# Antibody recognition of a HipA N-terminal subdomain 1 domain-containing protein

Target, from Alphaproteobacteria: MHRRELLTTTANPDARHDYLVELSGEPAPGTRLTLRYVPDRLIAKPDGFAAYLASAPTDGTLEGLALSTLDDVNNELVPRWAEVTAERSSPVPHRVLVEDRQPNWDNPHLFSRMKRI

Starting antibody Fv, heavy and light variable domains: VH: EVQLQESGPSLVKPSQTLSLTCSVTGDSISDGRWSWIRKFPGNKLEYMGYIYVGGYSLYHPSLKSRISITRDTSKNQYYLQLNSVTTEDTATYYCASYYDGVWGAGTTVTVSS VL: DIVLTQSPATLSVTPGDSVSLSCRASQSVSDYLHWYQQKSHESPRLLIKYTTELASGIPSRFSGSGSGTDFTLSINSVETEDFGMYFCQQVKRILNTFGGGTKLEIK

The site on the target includes an N-terminal stretch (H2, R4, E5), a patch formed by A11, D40, R41 and L42, and an acidic helix (D71, D72, N75, E76) followed by V78. Antibody residues are labelled heavy or light and numbered sequentially along each chain; unlabelled residues belong to the target. All structures here are models, and all binding effects are predictions, not measurements.

## The loops around the site

The first variant combines heavy G54V with light T52N and K92N, and comes out behind the starting design in the prediction. Light K92 forms a salt bridge with D71, which neutral asparagine cannot retain, and its backbone hydrogen bond shifts from R4 to N75. Heavy V54 only grazes A11, and light 52 makes no lasting contact. The lost charge pair is a plausible cause.

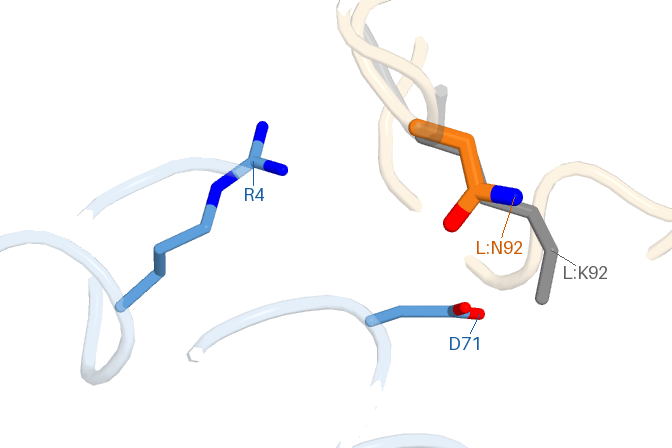
Light K92N beside target R4 and D71, with the old side chain gray, the new one orange and target residues blue. These views use one predicted model apiece and draw its polar contacts as dashes; the text follows the consensus of the predictions, so the two can differ.

With heavy Y52K, heavy Y56D and light R93L, predicted binding is far weaker. The tyrosines originally cover the R41–L42 patch, and light R93 pairs with D71. The variant has no reliable docked arrangement, perhaps because it trades rings for charges while removing a salt bridge.

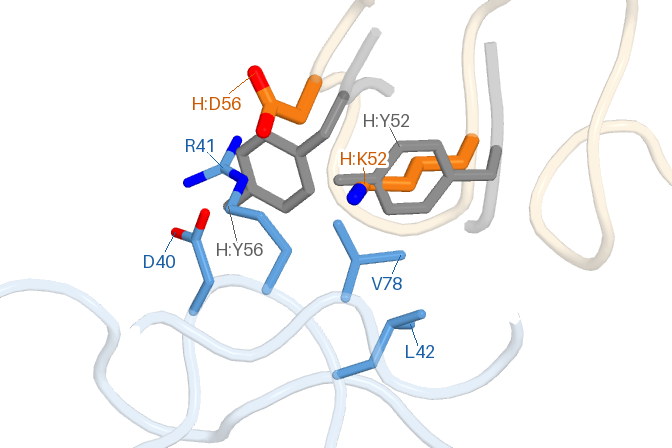
Heavy Y52K and Y56D near target D40, R41, L42 and V78.

Light D31Y, Y32K and K49R together are predicted to be severely damaging. The original residues hydrogen-bond to H2, hydrogen-bond to D72 and pair with E5, respectively. The new complex is too uncertain to interpret, although a lysine at light 32 could be unwelcome beside positively charged R4.

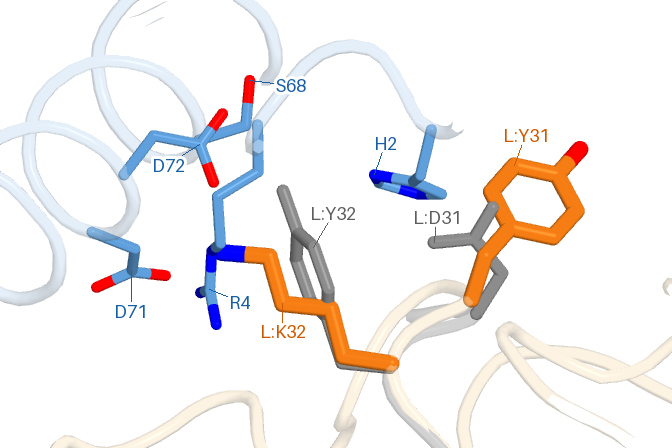
Light Y32K and D31Y, laid onto the earlier pose, near target H2, R4 and D72.

Heavy G54V with light V91N and R93K is expected to enhance affinity, and this variant becomes the working design. Heavy V54 now packs against A11 and L42, supplying a nonpolar side chain where glycine has none. Light N91 keeps the backbone hydrogen bond to R4, light K93 keeps the D71 salt bridge, and heavy R33 gains one with E76. Since G54V also appears in the first variant, its value may depend on its companions.

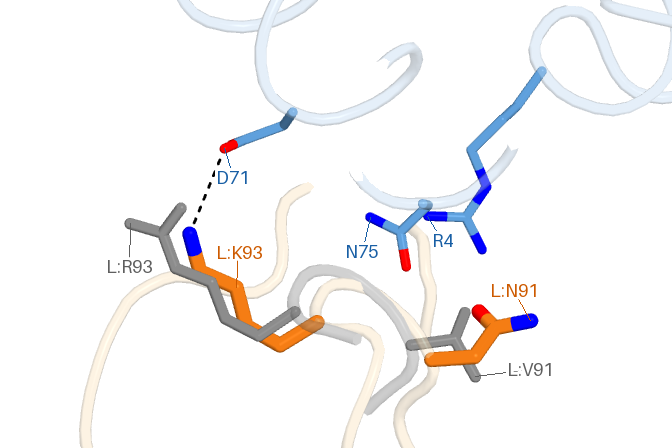
Light V91N and R93K near target R4, D71 and N75.

## The R41 patch and the polar surface beside it

Heavy Y56K alone is inferior to the working design by the score. Lysine still lies against R41 and adds a salt bridge to D40, but heavy Y99 loses its packing on E5, and light K92 its packing on D71. An exposed ion pair may not repay the loss of a broad ring.

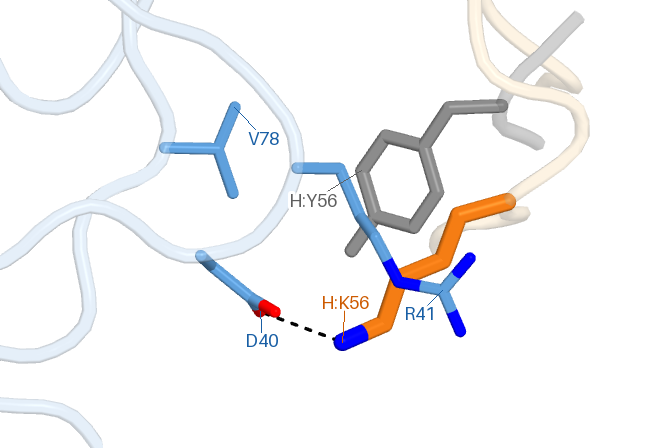
Heavy Y56K beside target D40, R41 and V78.

The combination of heavy I29V, light N91M and light K93R falls far behind in the prediction. The R4 backbone bond and D71 salt bridge survive, and heavy 29 stays clear of the target, so the contacts do not explain the drop.

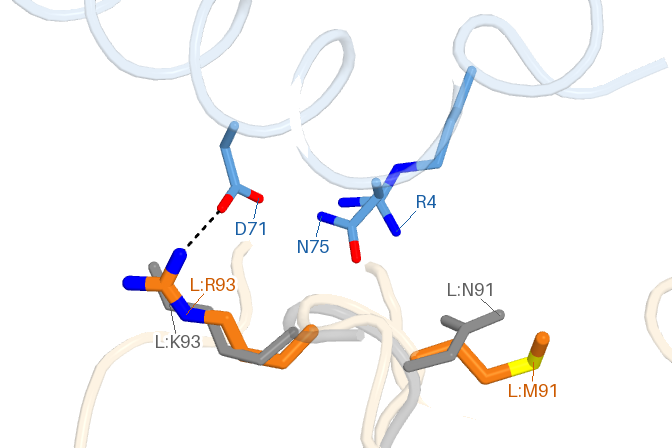
Light N91M and K93R near target R4, D71 and N75.

Heavy Y99W with light D31E and Y32F is expected to reduce affinity. Light E31 preserves the hydrogen bond to H2, and both new rings still pack against the target. Without the tyrosine hydroxyls, however, the bonds from heavy 99 to E76 and light 32 to D72 disappear, suggesting that these carboxylates favor a hydrogen-bond donor.

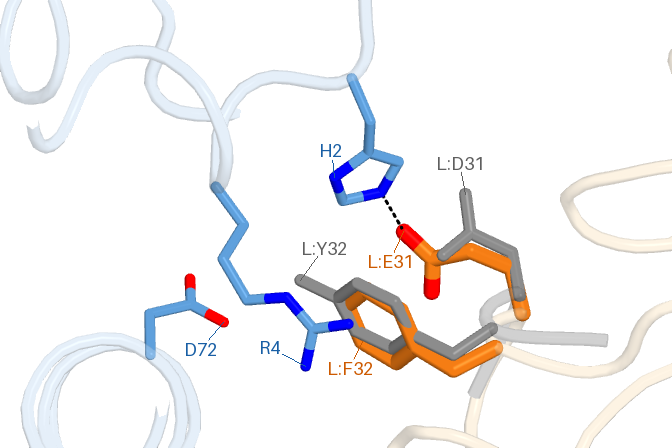
Light Y32F and D31E beside target H2, R4 and D72.

For heavy R33S, Y56Q and Y99N, predicted binding is much weaker. The residues replaced include two partners of E76, heavy R33 and Y99, and the ring covering R41. No dependable binding mode emerges; the shorter polar side chains may fail to reach their partners.

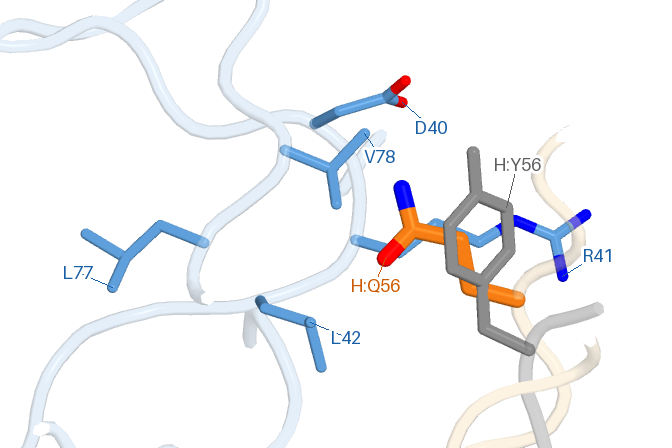
Heavy Y56Q near target D40, R41, L42 and V78.

Heavy Y52F with light K92Y and I94R comes out behind in the prediction. Light Y92 offers D71 a hydrogen bond in place of a salt bridge, possibly a poor exchange. Heavy F52 and light R94 both retain contact with V78, but each position loses a hydrogen bond to N75.

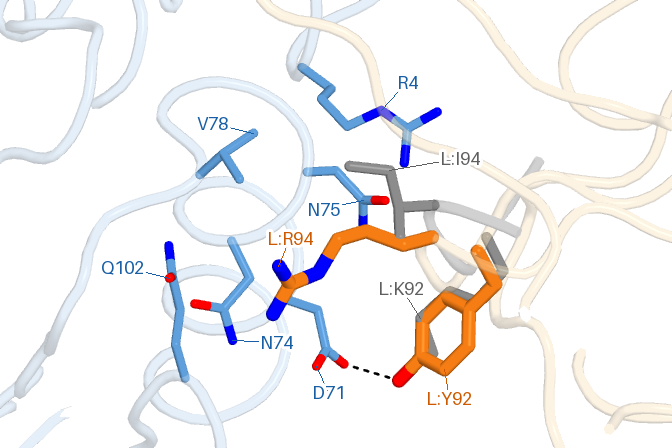
Light K92Y and I94R near target D71, N75 and V78.

The single substitution heavy Y56E is predicted to be damaging. Glutamate keeps the packing on R41 and adds a salt bridge to it. Both charges have now fared worse than tyrosine here, which suggests that covering this surface matters more than pairing with its charges.

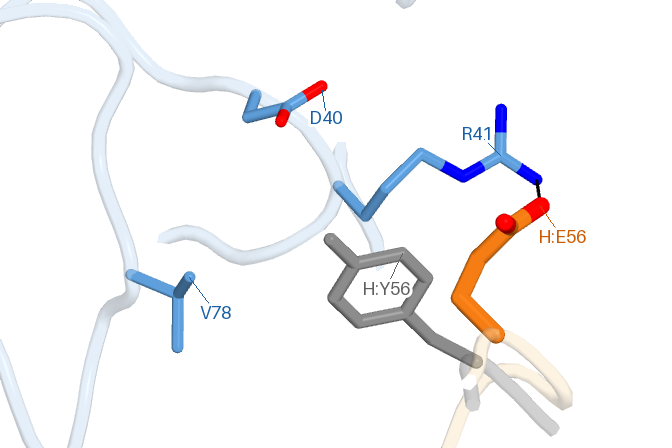
Heavy Y56E beside target D40, R41 and V78.

Heavy Y52F, V53S and Y56M together are superior by the score and are carried into the working design. Flexible, uncharged heavy M56 extends the packing from R41 to V78. Heavy F52 stays against L42 and V78 while giving up its bond to the N75 backbone, and heavy S53 sheds only a marginal contact with T9. Heavy V54 gains a backbone hydrogen bond to R41. A closer nonpolar fit is plausible, though no substitution can be credited individually.

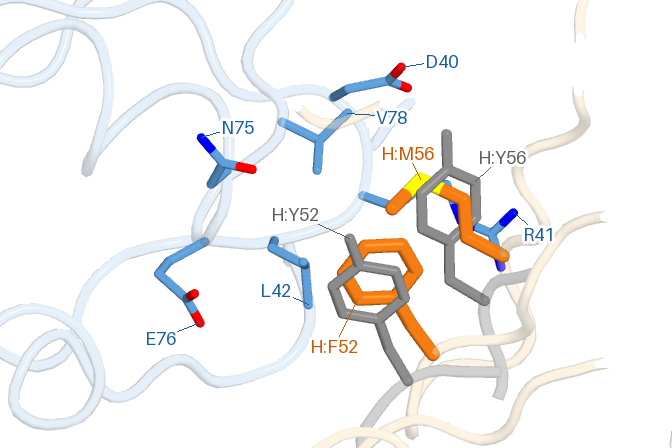
Heavy Y52F and Y56M near target R41, L42, N75 and V78.

## The acidic helix, V78 and the N-terminal stretch

Heavy Y99H with light D31Y and I94H gives weaker predicted binding than the new working design. Heavy H99 retains the E76 hydrogen bond, but light Y31 loses the one to H2. Light H94 leaves V78 for N74 and N75, and the salt bridge from light K93 to D71 disappears. Any of these losses could contribute.

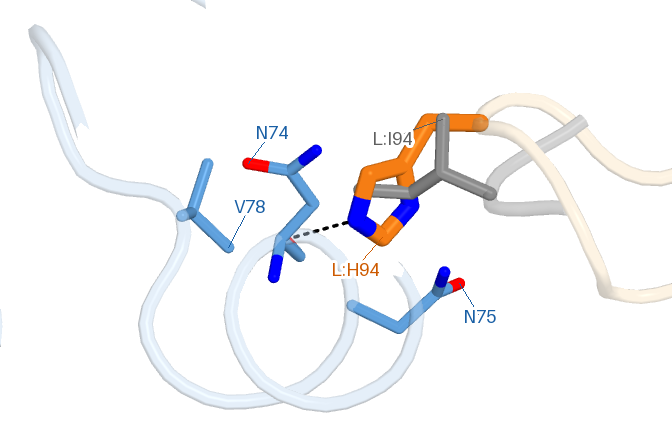
Light I94H beside target N74, N75 and V78.

Heavy F52M and Y99H with light Y50D are inferior by the score. Heavy M52 preserves the packing on L42 and V78, but heavy H99 now misses E76. Light D50 loses the tyrosine's hydrogen bond to E5 and may repel that carboxylate, although light K49 pairs with it.

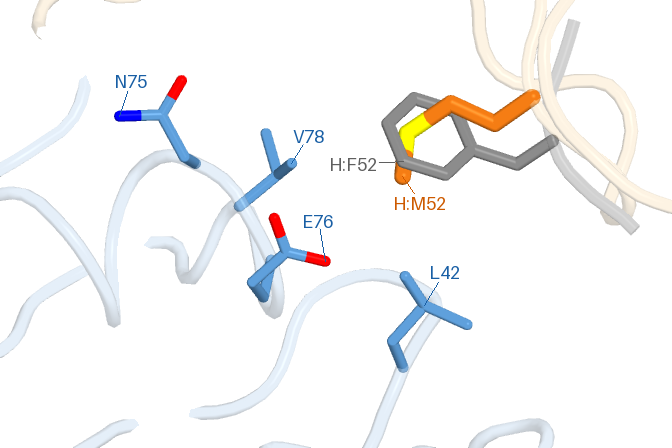
Heavy F52M beside target L42, N75, E76 and V78.

Heavy R33K with light N91Y and K93Y is expected to reduce affinity sharply. Heavy K33 reproduces arginine's contacts with N75 and E76. Light Y91 keeps only the backbone bond to R4, losing a further hydrogen bond, and light Y93 rests on D71 without balancing its charge. The light-chain losses offer the more visible explanation.

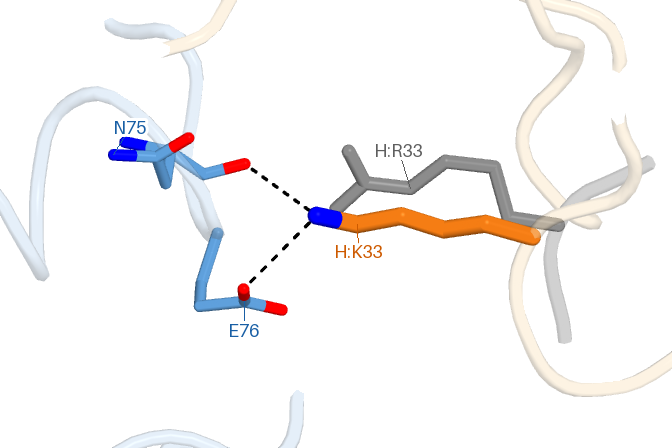
Heavy R33K beside target N75 and E76.

Heavy L58I alone is predicted to be advantageous and joins the working design. Isoleucine makes less contact with V78 than leucine does, while heavy Y99 gains a hydrogen bond to R4 and packing against E76. The benefit may therefore be indirect, with the changed branching letting the antibody settle differently.

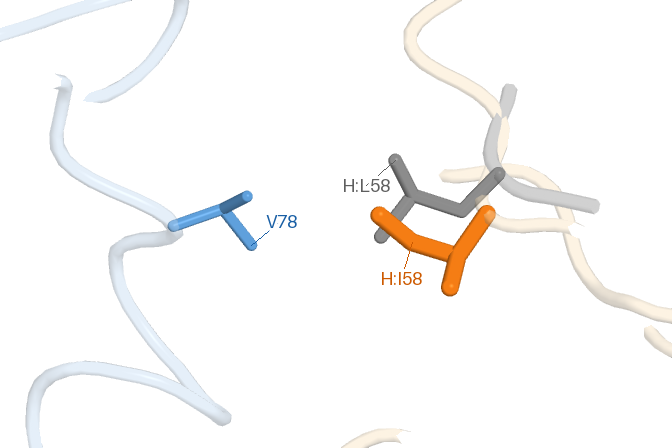
Heavy L58I beside target V78.

Light Y32F, Y50M and N91K come out far behind in the prediction. Packing on H2 persists, but removing the hydroxyls eliminates hydrogen bonds to D72 and E5. Light K91 keeps the backbone bond to R4 while possibly bringing like charges together. Heavy Y99 also loses its bond to R4, and light D31 its bond to H2.

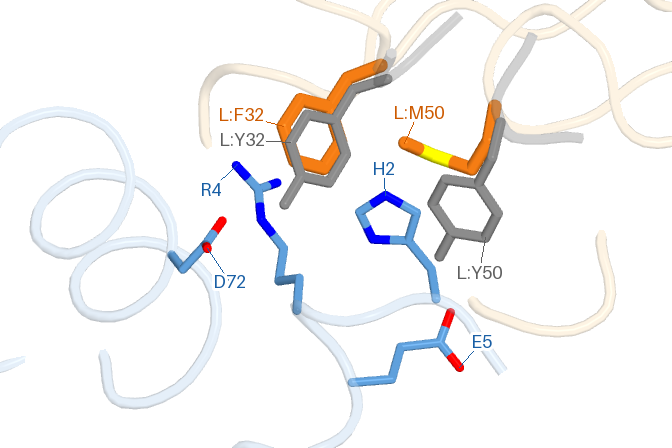
Light Y32F and Y50M near target H2, R4, E5 and D72.

With heavy R33K and light Y32W and K92Y, predicted binding is far weaker. Light W32 covers H2 and R4 but does not bond to D72, and light Y92 again replaces the D71 salt bridge with a hydrogen bond. Heavy K33 keeps its partners but here sits close to R4, a likely source of repulsion.

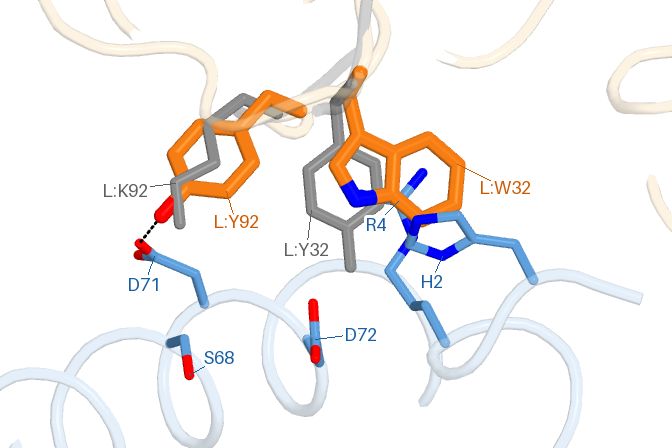
Light K92Y and Y32W near target H2, R4, D71 and D72.

Heavy R33G and G55N with light K93S are predicted to be highly damaging. Heavy G55 only brushes R41, whereas heavy R33 and light K93 form salt bridges with E76 and D71. The model cannot place this variant with confidence, consistent with removing positive charge from both ends of the acidic stretch.

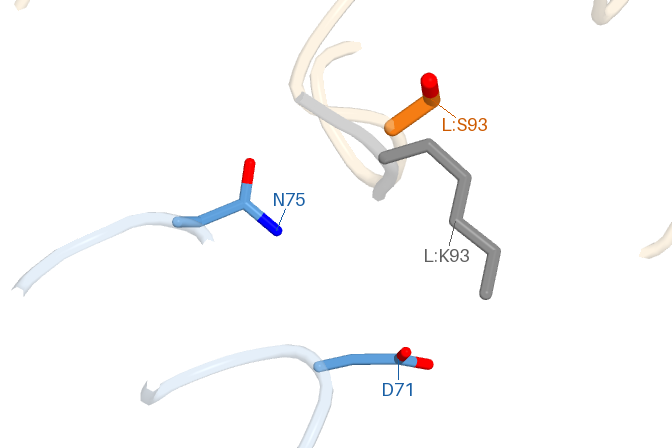
Light K93S near target D71 and N75.

## The assembled interface

The best design overall is the one completed by heavy L58I. It also carries heavy Y52F, V53S, G54V and Y56M and light V91N and R93K. Its interface is modelled with confidence, and its predicted binding is far stronger than that of the starting antibody.

Final sequence: VH: EVQLQESGPSLVKPSQTLSLTCSVTGDSISDGRWSWIRKFPGNKLEYMGYIFSVGMSIYHPSLKSRISITRDTSKNQYYLQLNSVTTEDTATYYCASYYDGVWGAGTTVTVSS VL: DIVLTQSPATLSVTPGDSVSLSCRASQSVSDYLHWYQQKSHESPRLLIKYTTELASGIPSRFSGSGSGTDFTLSINSVETEDFGMYFCQQNKKILNTFGGGTKLEIK

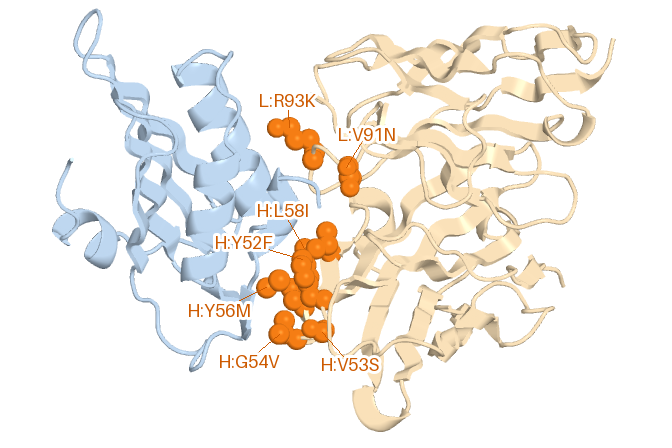
The final complex, with the target pale blue, the antibody pale orange and side chains that differ from the start shown as orange spheres.

Because most substitutions come in groups, the preferences at individual positions are largely inferred. Along the acidic helix, the predictions favor positive side chains: arginine at heavy 33 for E76 and the N75 backbone, and lysines at light 92 and 93 for D71. They favor tyrosines at light 32, light 50 and heavy 99, which combine packing with hydrogen bonds to D72, E5 and E76. Aspartate at light 31 suits H2, and compact, polar asparagine at light 91 suits the position beside R4.

Across A11, R41, L42 and V78, the predictions favor nonpolar cover from heavy F52, V54 and M56 and light I94, with isoleucine preferred to leucine at heavy 58. They disfavor either charge at heavy 56, even when it forms a salt bridge. They also weigh against losing the tyrosine hydroxyls, neutralizing the partners of D71 and E76, and placing long or bulky side chains at light 91.